A tryptophan lay among the strands of the site considered here on the bacterial protein ApaG, with two tyrosines and an arginine for neighbours. The binder was a helical miniprotein of 86 residues.

Target sequence: MSAENKILIEVFPRYIADQSMPSAHKYAFAYTIKITNAGATAAKLISRHWLITDANGKVEDVRGEGVIGKTPYLKPGEEFTYTSGALIETAVGVMQGEYTMLSDSGENFDVPIPRFTLSIPRTLH

Starting binder sequence: GVEKELKELEKEGRRMTDSSAKEYKKLLKRMIKALKKAQKEGVPISEALLSVFALVHLFAEMADDEPDDEELEEIYEELKAIKKAQ

Co-folded model of the target and the binder:
Amino acid sequence: MSAENKILIEVFPRYIADQSMPSAHKYAFAYTIKITNAGATAAKLISRHWLITDANGKVEDVRGEGVIGKTPYLKPGEEFTYTSGALIETAVGVMQGEYTMLSDSGENFDVPIPRFTLSIPRTLH
Amino acid sequence: GVEKELKELEKEGRRMTDSSAKEYKKLLKRMIKALKKAQKEGVPISEALLSVFALVHLFAEMADDEPDDEELEEIYEELKAIKKAQ
């Protein structure tokens, strides 16, 4: 099963200082995600689920169809890269989630997105 | 009231992750409408206004090269006009 349905996820977050206003508790982050089909079967990304947790423990639970208005179809060896963003109320936060993929075999399967930190440079720990 | 509406729209802004350009524009239009209403009613808008600017800039950061997006340009001009009236 995993050899047929193997999706690799790489995440590259960054702080966007010029679109943030810490004095108003607005911290903007971008994240670029690279999705690679390393499996033997083509699959389509059909939905996403995100949990976004800020330093105050506030959690946003986000679900939606596709990513950035797209439902990419990935043949074996193909990749899709996109950039999106998050606006949180604290200088540090965590994102985690999953994509739901639809295999050409007709099987739905979930792909965990590695948990990653949103943080300003030289933040307090 | 409009205060509650602004707060709910700010929450929607925090949920704009992996959202489409269409979803961003729809939210931004709703936020601008609520800002104008709050301004007319004398409700403070400085914090909400910063949230909308952050969302516009975040959307622009993620947009590929769509320099001719007239709808986004109109949104930005309306937002600047609201800020100038502060």

All structures, and every gain or loss of binding, were computed rather than measured. In the starting model, a binder loop carrying T17 and D18 lay against the target around W50. The binder's first helix faced the target's E60, and its third helix crossed the strand from T83 to L87. Each trial was compared with the baseline, the best design up to that point.

Introducing R to S at position 15, in the binder's first helix, decreased its predicted affinity. The arginine had rested on the target's E60 and V62 and hydrogen-bonded to the backbone of D61. Serine made only a hydrogen bond to E60, and was probably too short to cover this strand.

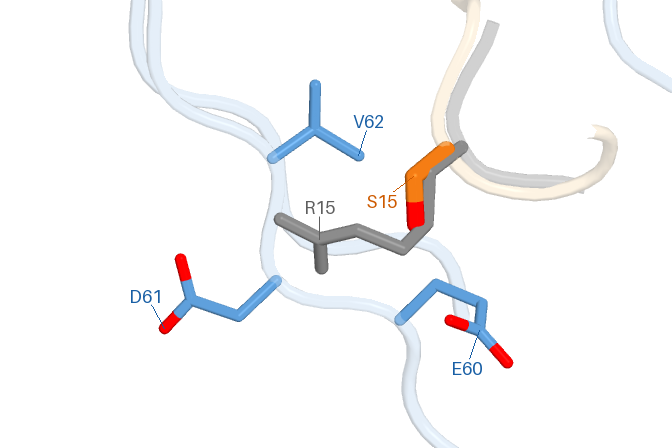
R to S at position 15 beside target E60, D61 and V62, with the old side chain gray, the new one orange and target residues blue. Throughout, dashed lines are the polar contacts of just the one model drawn; the discussion ignores those that don't recur across predictions.

Combining R to I at position 14 with D to F at position 18 was predicted to make a far looser binder. R14, on the first helix, had formed salt bridges with the target's E60 and E89, while the D18 side chain had hydrogen-bonded to the target's Y31, W50 and Y82. The variant could not be placed reliably, and the loss could not be divided between the mutations.

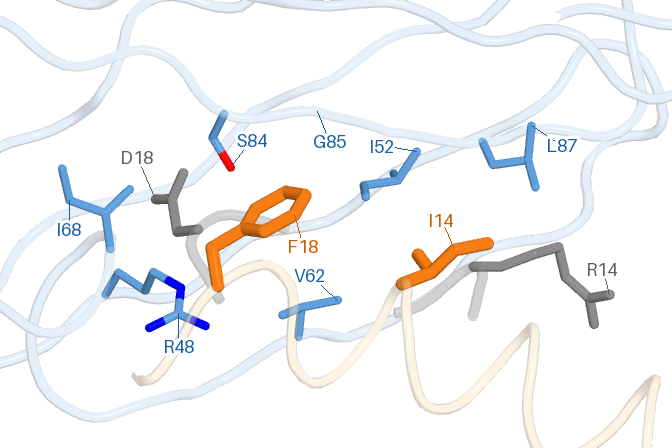
R to I at position 14 and D to F at position 18, with target R48, I52, I68 and L87.

On the next prediction, R to Y at position 14 weakened binding. Tyrosine hydrogen-bonded to the target's K26 and lay along L87, I88 and E89, but gave up both salt bridges, and the binder's R15 lost its bond to the target backbone. In this setting the new contacts apparently did not repay the old.

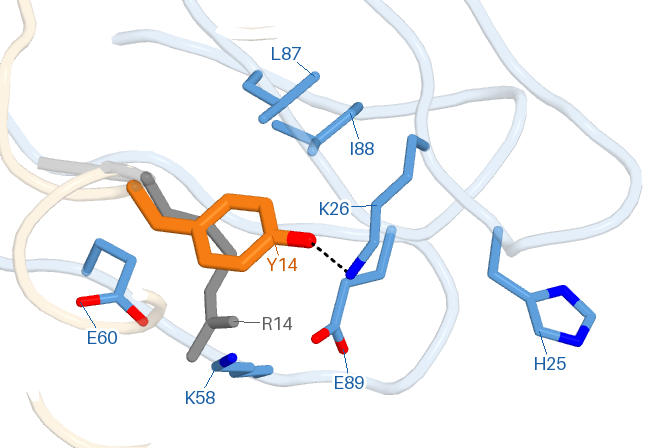
R to Y at position 14, with target K26, E60, L87, I88 and E89.

Introducing D to Y at position 18 greatly decreased the computed affinity. Besides its side-chain hydrogen bonds, aspartate had nestled against the target's R48, W50, V67 and Y82. No dependable pose emerged for tyrosine, but a large neutral ring was presumably a poor substitute for a compact carboxylate among so many hydrogen-bond donors.

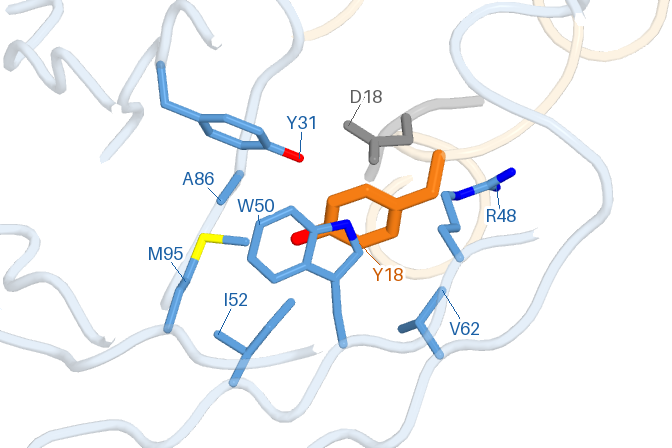
D to Y at position 18, with target Y31, R48 and W50.

R to K at position 14, together with T to P at position 17, was predicted to make the binder neither tighter nor looser, and the baseline stood. Lysine kept the salt bridge to the target's E89, though not that to E60. Proline reproduced threonine's contacts with the target's I52 and A86 and its backbone hydrogen bond to R48, suggesting that the loop could accommodate a rigid ring.

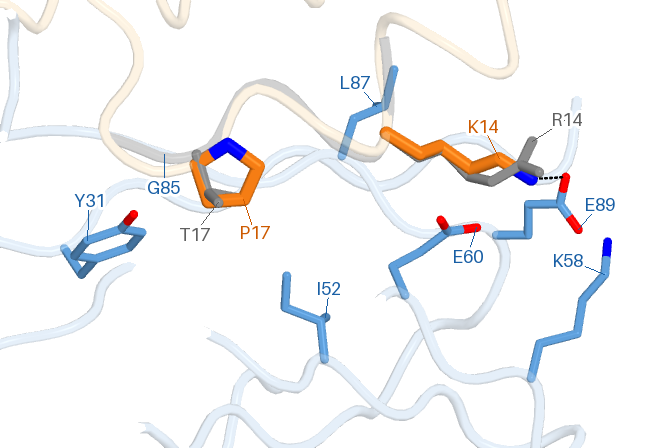
R to K at position 14 and T to P at position 17, with target I52, E60 and E89.

As modelled, D to W at position 18 with E to D at position 61 made binding far weaker. The binder's E61, on the third helix, had formed an internal salt bridge with R14. The new complex was too uncertain to read, although tryptophan at position 18 plausibly met the same difficulty as tyrosine.

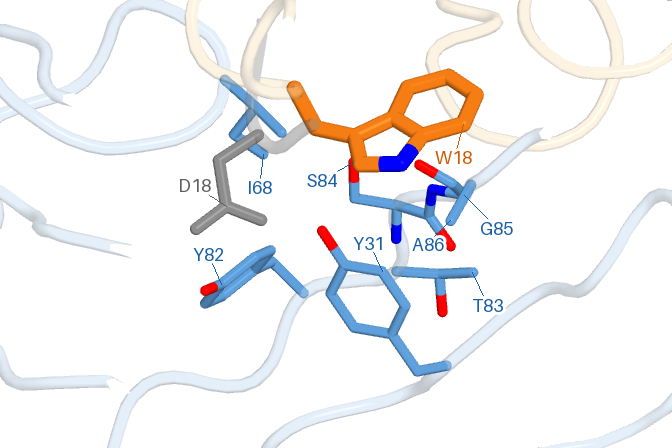
D to W at position 18, laid onto the earlier pose, with target Y31, I68, Y82 and S84.

Introducing R to Y at position 15 and L to V at position 50 sharply decreased the predicted affinity. Tyrosine touched the target's I52 and E60 but lost arginine's hold on D61 and V62, and the binder's R14 lost its bridge to E60. Valine, on the third helix, kept contact with the target's M21 and added K26. The losses pointed toward position 15, though neither mutation was tried alone.

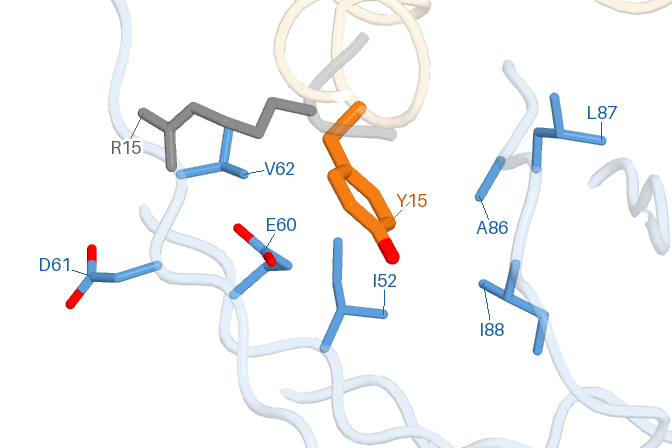
R to Y at position 15, with target I52, E60, D61 and V62.

R to F at position 14 with R to S at position 15 was expected to give a much looser binder than the baseline. Phenylalanine lay against the target's K26 and L87 through E89, and serine again hydrogen-bonded to E60. Removing both arginines probably left the target's two glutamates short of complementary charge.

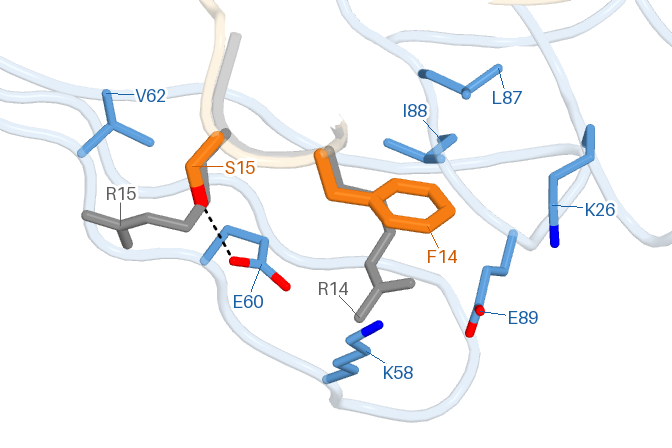
R to F at position 14 and R to S at position 15, with target K26, E60, L87 and E89.

By the calculation, T to Q at position 17 strengthened binding, and the variant became the baseline. Glutamine kept the backbone bond to the target's R48 and the contacts with I52 and A86, while reaching farther to W50 and M95. The binder's R15 also gained a salt bridge with the target's E60. The longer side chain seemed to fill space that threonine had left open.

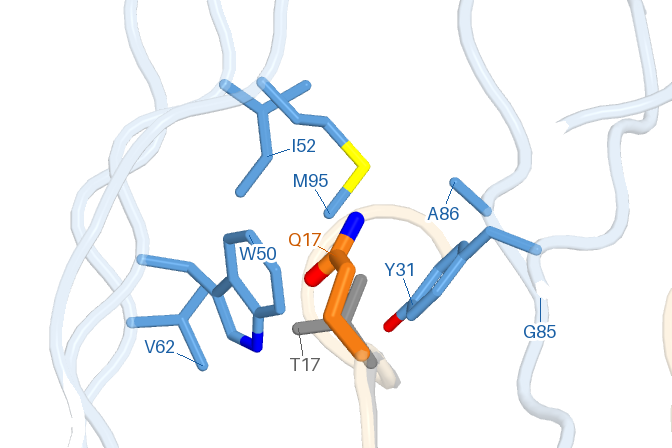
T to Q at position 17, with target W50, I52, A86 and M95.

Introducing D to G at position 18 greatly decreased the modelled affinity. The backbone hydrogen bonds to the target's Y31, I68 and S84 survived, but all the side-chain bonds and packing vanished. Since glycine added no bulk, crowding alone could not explain this position's sensitivity; the aspartate's own interactions appeared to matter.

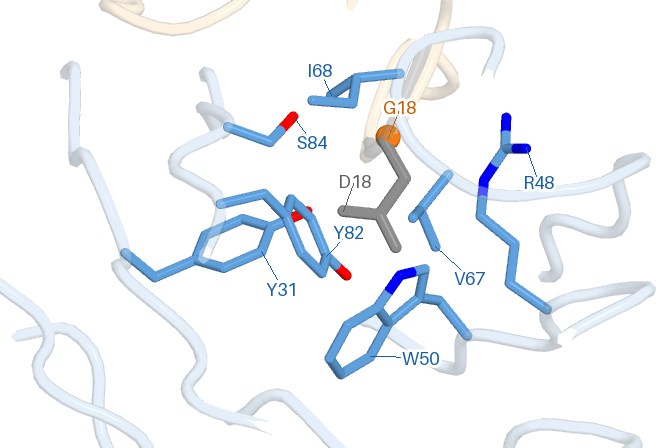
D to G at position 18, with target Y31, W50, I68, Y82 and S84.

R to W at position 14 with H to N at position 57 left predicted binding about the same, and neither was kept. Tryptophan exchanged the salt bridges for broad contact with the target's K26, E60 and L87 through E89. Asparagine, on the third helix, still touched the target's Q19 but lacked histidine's hydrogen bond. Wider packing may have offset the lost polar interactions.

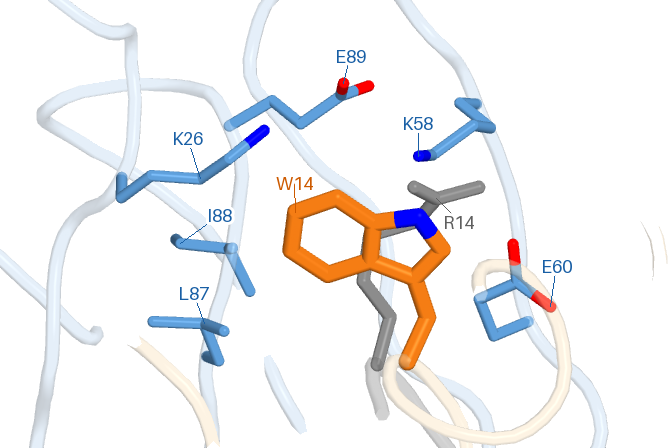
R to W at position 14, with target K26, E60, L87, I88 and E89.

On the following prediction, R to K at position 14 with R to Y at position 15 made binding much weaker. Tyrosine hydrogen-bonded to the target's E60 and touched V62, but neither position now formed a salt bridge with E60. The binder's Q17 also lost the target's W50 and M95. As lysine had been tolerated in an earlier pairing, the loss of R15 was the likelier cause.

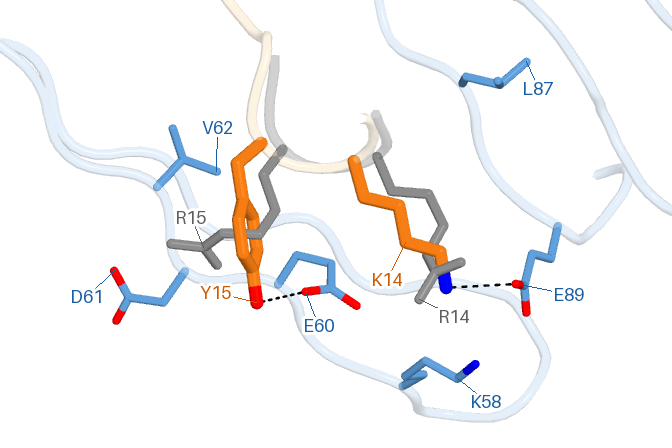
R to K at position 14 and R to Y at position 15, with target E60, D61, V62 and E89.

Introducing K to R at position 11 and D to F at position 18 steeply decreased the expected affinity. K11, on the first helix, had only grazed the target's E60. With no trustworthy pose the new contacts were unknown, but the result matched every other replacement of the binder's D18.

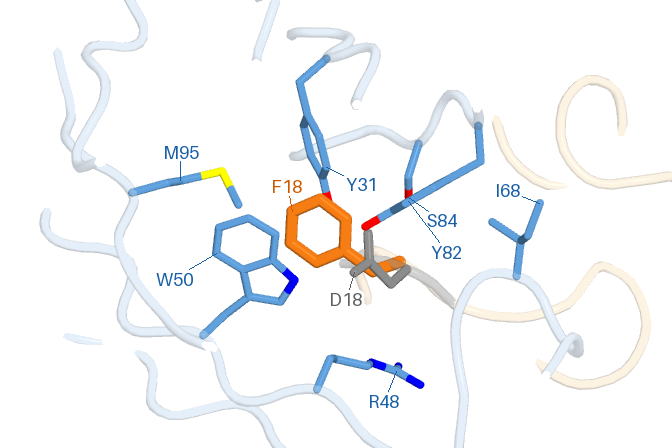
D to F at position 18, laid onto the earlier pose, with target Y31, R48, W50 and Y82.

L to F at position 58 with E to S at position 74 was predicted to make a tighter binder, and both entered the baseline. On the third helix, phenylalanine retained leucine's contacts with the target's G85 and A86 and extended to I16 and A28, although the binder's L55 and M62 lost some packing. Position 74, on the fourth helix, had no lasting target contact before or after. The ring's coverage of a nonpolar patch was therefore the more plausible explanation, though it was not tested separately.

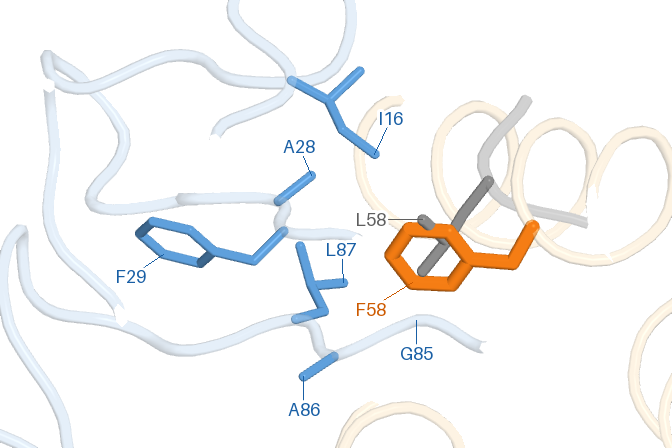
L to F at position 58, with target I16, A28, G85 and A86.

As computed, E to D at position 10 with R to Y at position 14 made no appreciable difference, and the baseline was retained. The shorter acid preserved the first helix's salt bridge with the target's K26, and tyrosine again bonded to K26 and lay along L87 through E89. The contacts did not explain why tyrosine was tolerated here when it had been costly before.

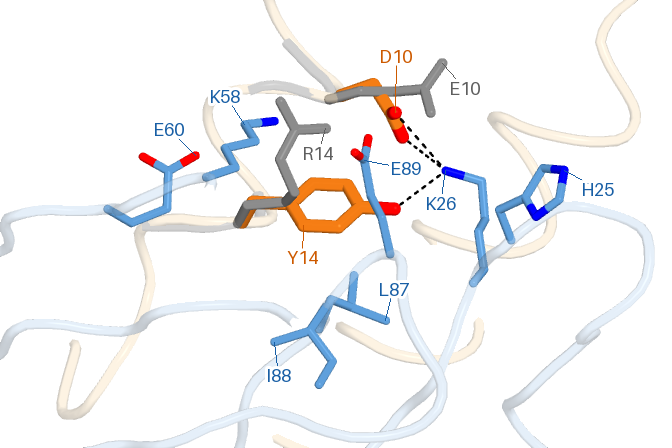
E to D at position 10 and R to Y at position 14, with target K26, L87, I88 and E89.

Introducing A to F at position 54 and E to Q at position 61 increased the predicted affinity, and this third-helix pair was carried forward. Alanine had touched the target's L87 and glutamate had paired with the binder's own R14, yet neither replacement held steady contact with the target. Instead the binder shifted, bringing its R14 onto the target's L87 and its E47, in place of L50, onto the target's M21. Any benefit was probably indirect and could not be assigned to either mutation.

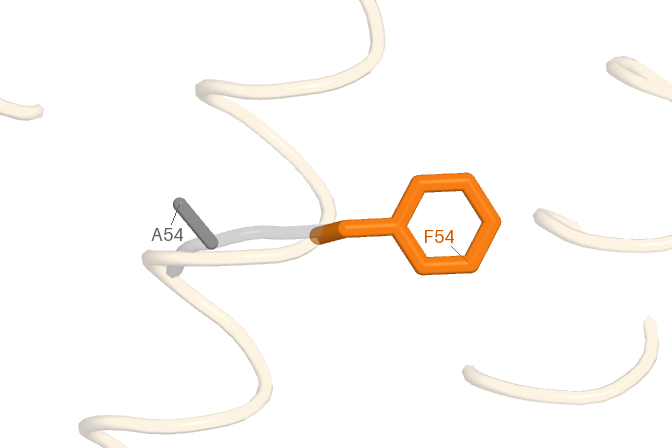
A to F at position 54, with the old binder laid onto the new pose and no target residue near enough to draw.

Q to L at position 17 with F to L at position 59 was predicted to make a looser binder. L17 kept glutamine's contacts and added the target's V62 and A86, but the neighbouring D18 lost its backbone bond to the target's Y31. On the third helix, F59 had covered the target's G85 and A86, whereas leucine reached only G85. Either loss might have outweighed the added nonpolar contact.

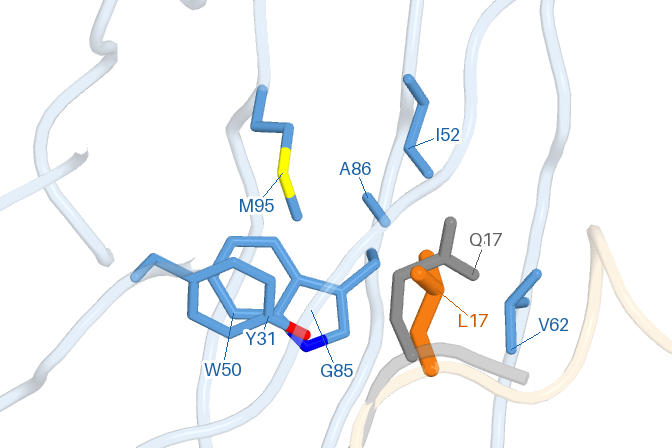
Q to L at position 17, with target Y31, W50, I52, V62, A86 and M95.

In the model, Y to F at position 24 made binding far weaker. This second-helix tyrosine had only brushed the target's S84 and G85, and phenylalanine made no persistent contact. The pose shifted, undoing the contacts of the binder's R14 and E47 with the target's L87 and M21. The hydroxyl may have helped to seat the binder, but its slight direct contact did not account for so large a loss.

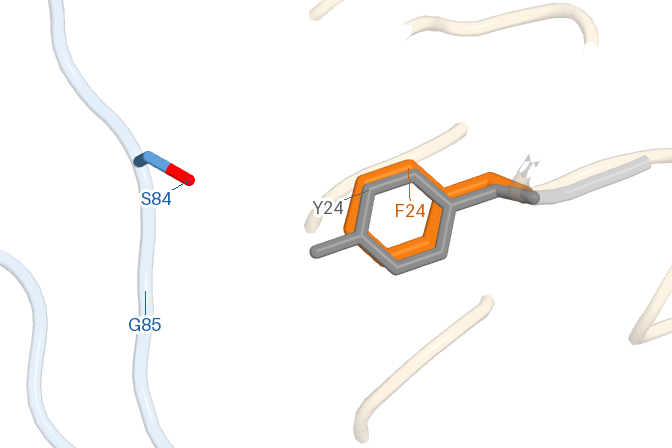
Y to F at position 24, with target S84 and G85.

The best design thus carried T to Q at position 17, A to F at 54, L to F at 58, E to Q at 61 and E to S at 74. It was predicted to bind far better than the starting design, and its interface was modelled with confidence.

Final binder sequence: GVEKELKELEKEGRRMQDSSAKEYKKLLKRMIKALKKAQKEGVPISEALLSVFFLVHFFAQMADDEPDDEELESIYEELKAIKKAQ

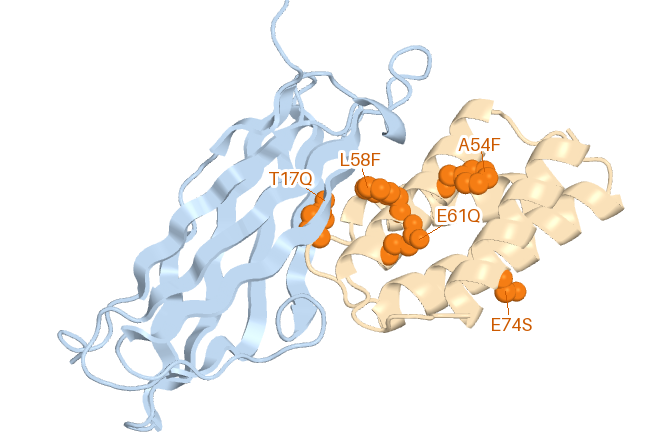
The final complex, with the target pale blue, the binder pale orange and side chains that differ from the start as orange spheres.

Above all, the predictions favored aspartate at binder position 18, hydrogen-bonded to the target's Y31, W50 and Y82, with glutamine at 17 reaching the target's W50, I52 and M95. On the first helix they favored arginine at 15, although it held no steady contact in the final pose. Position 14 was more permissive: arginine paired with the target's E60 and E89, but lysine, tryptophan and tyrosine were each tolerated in certain pairs of mutations. On the third helix, paired trials suggested phenylalanines at 58 and 59, which finally lay against the target's I16 and Q19 and its G85 and A86 respectively, and supported keeping the binder's F54 and Q61 together. The changes to avoid, on these predictions, were an aromatic residue or glycine at 18, serine or tyrosine at 15, and removal of the hydroxyl from the binder's Y24.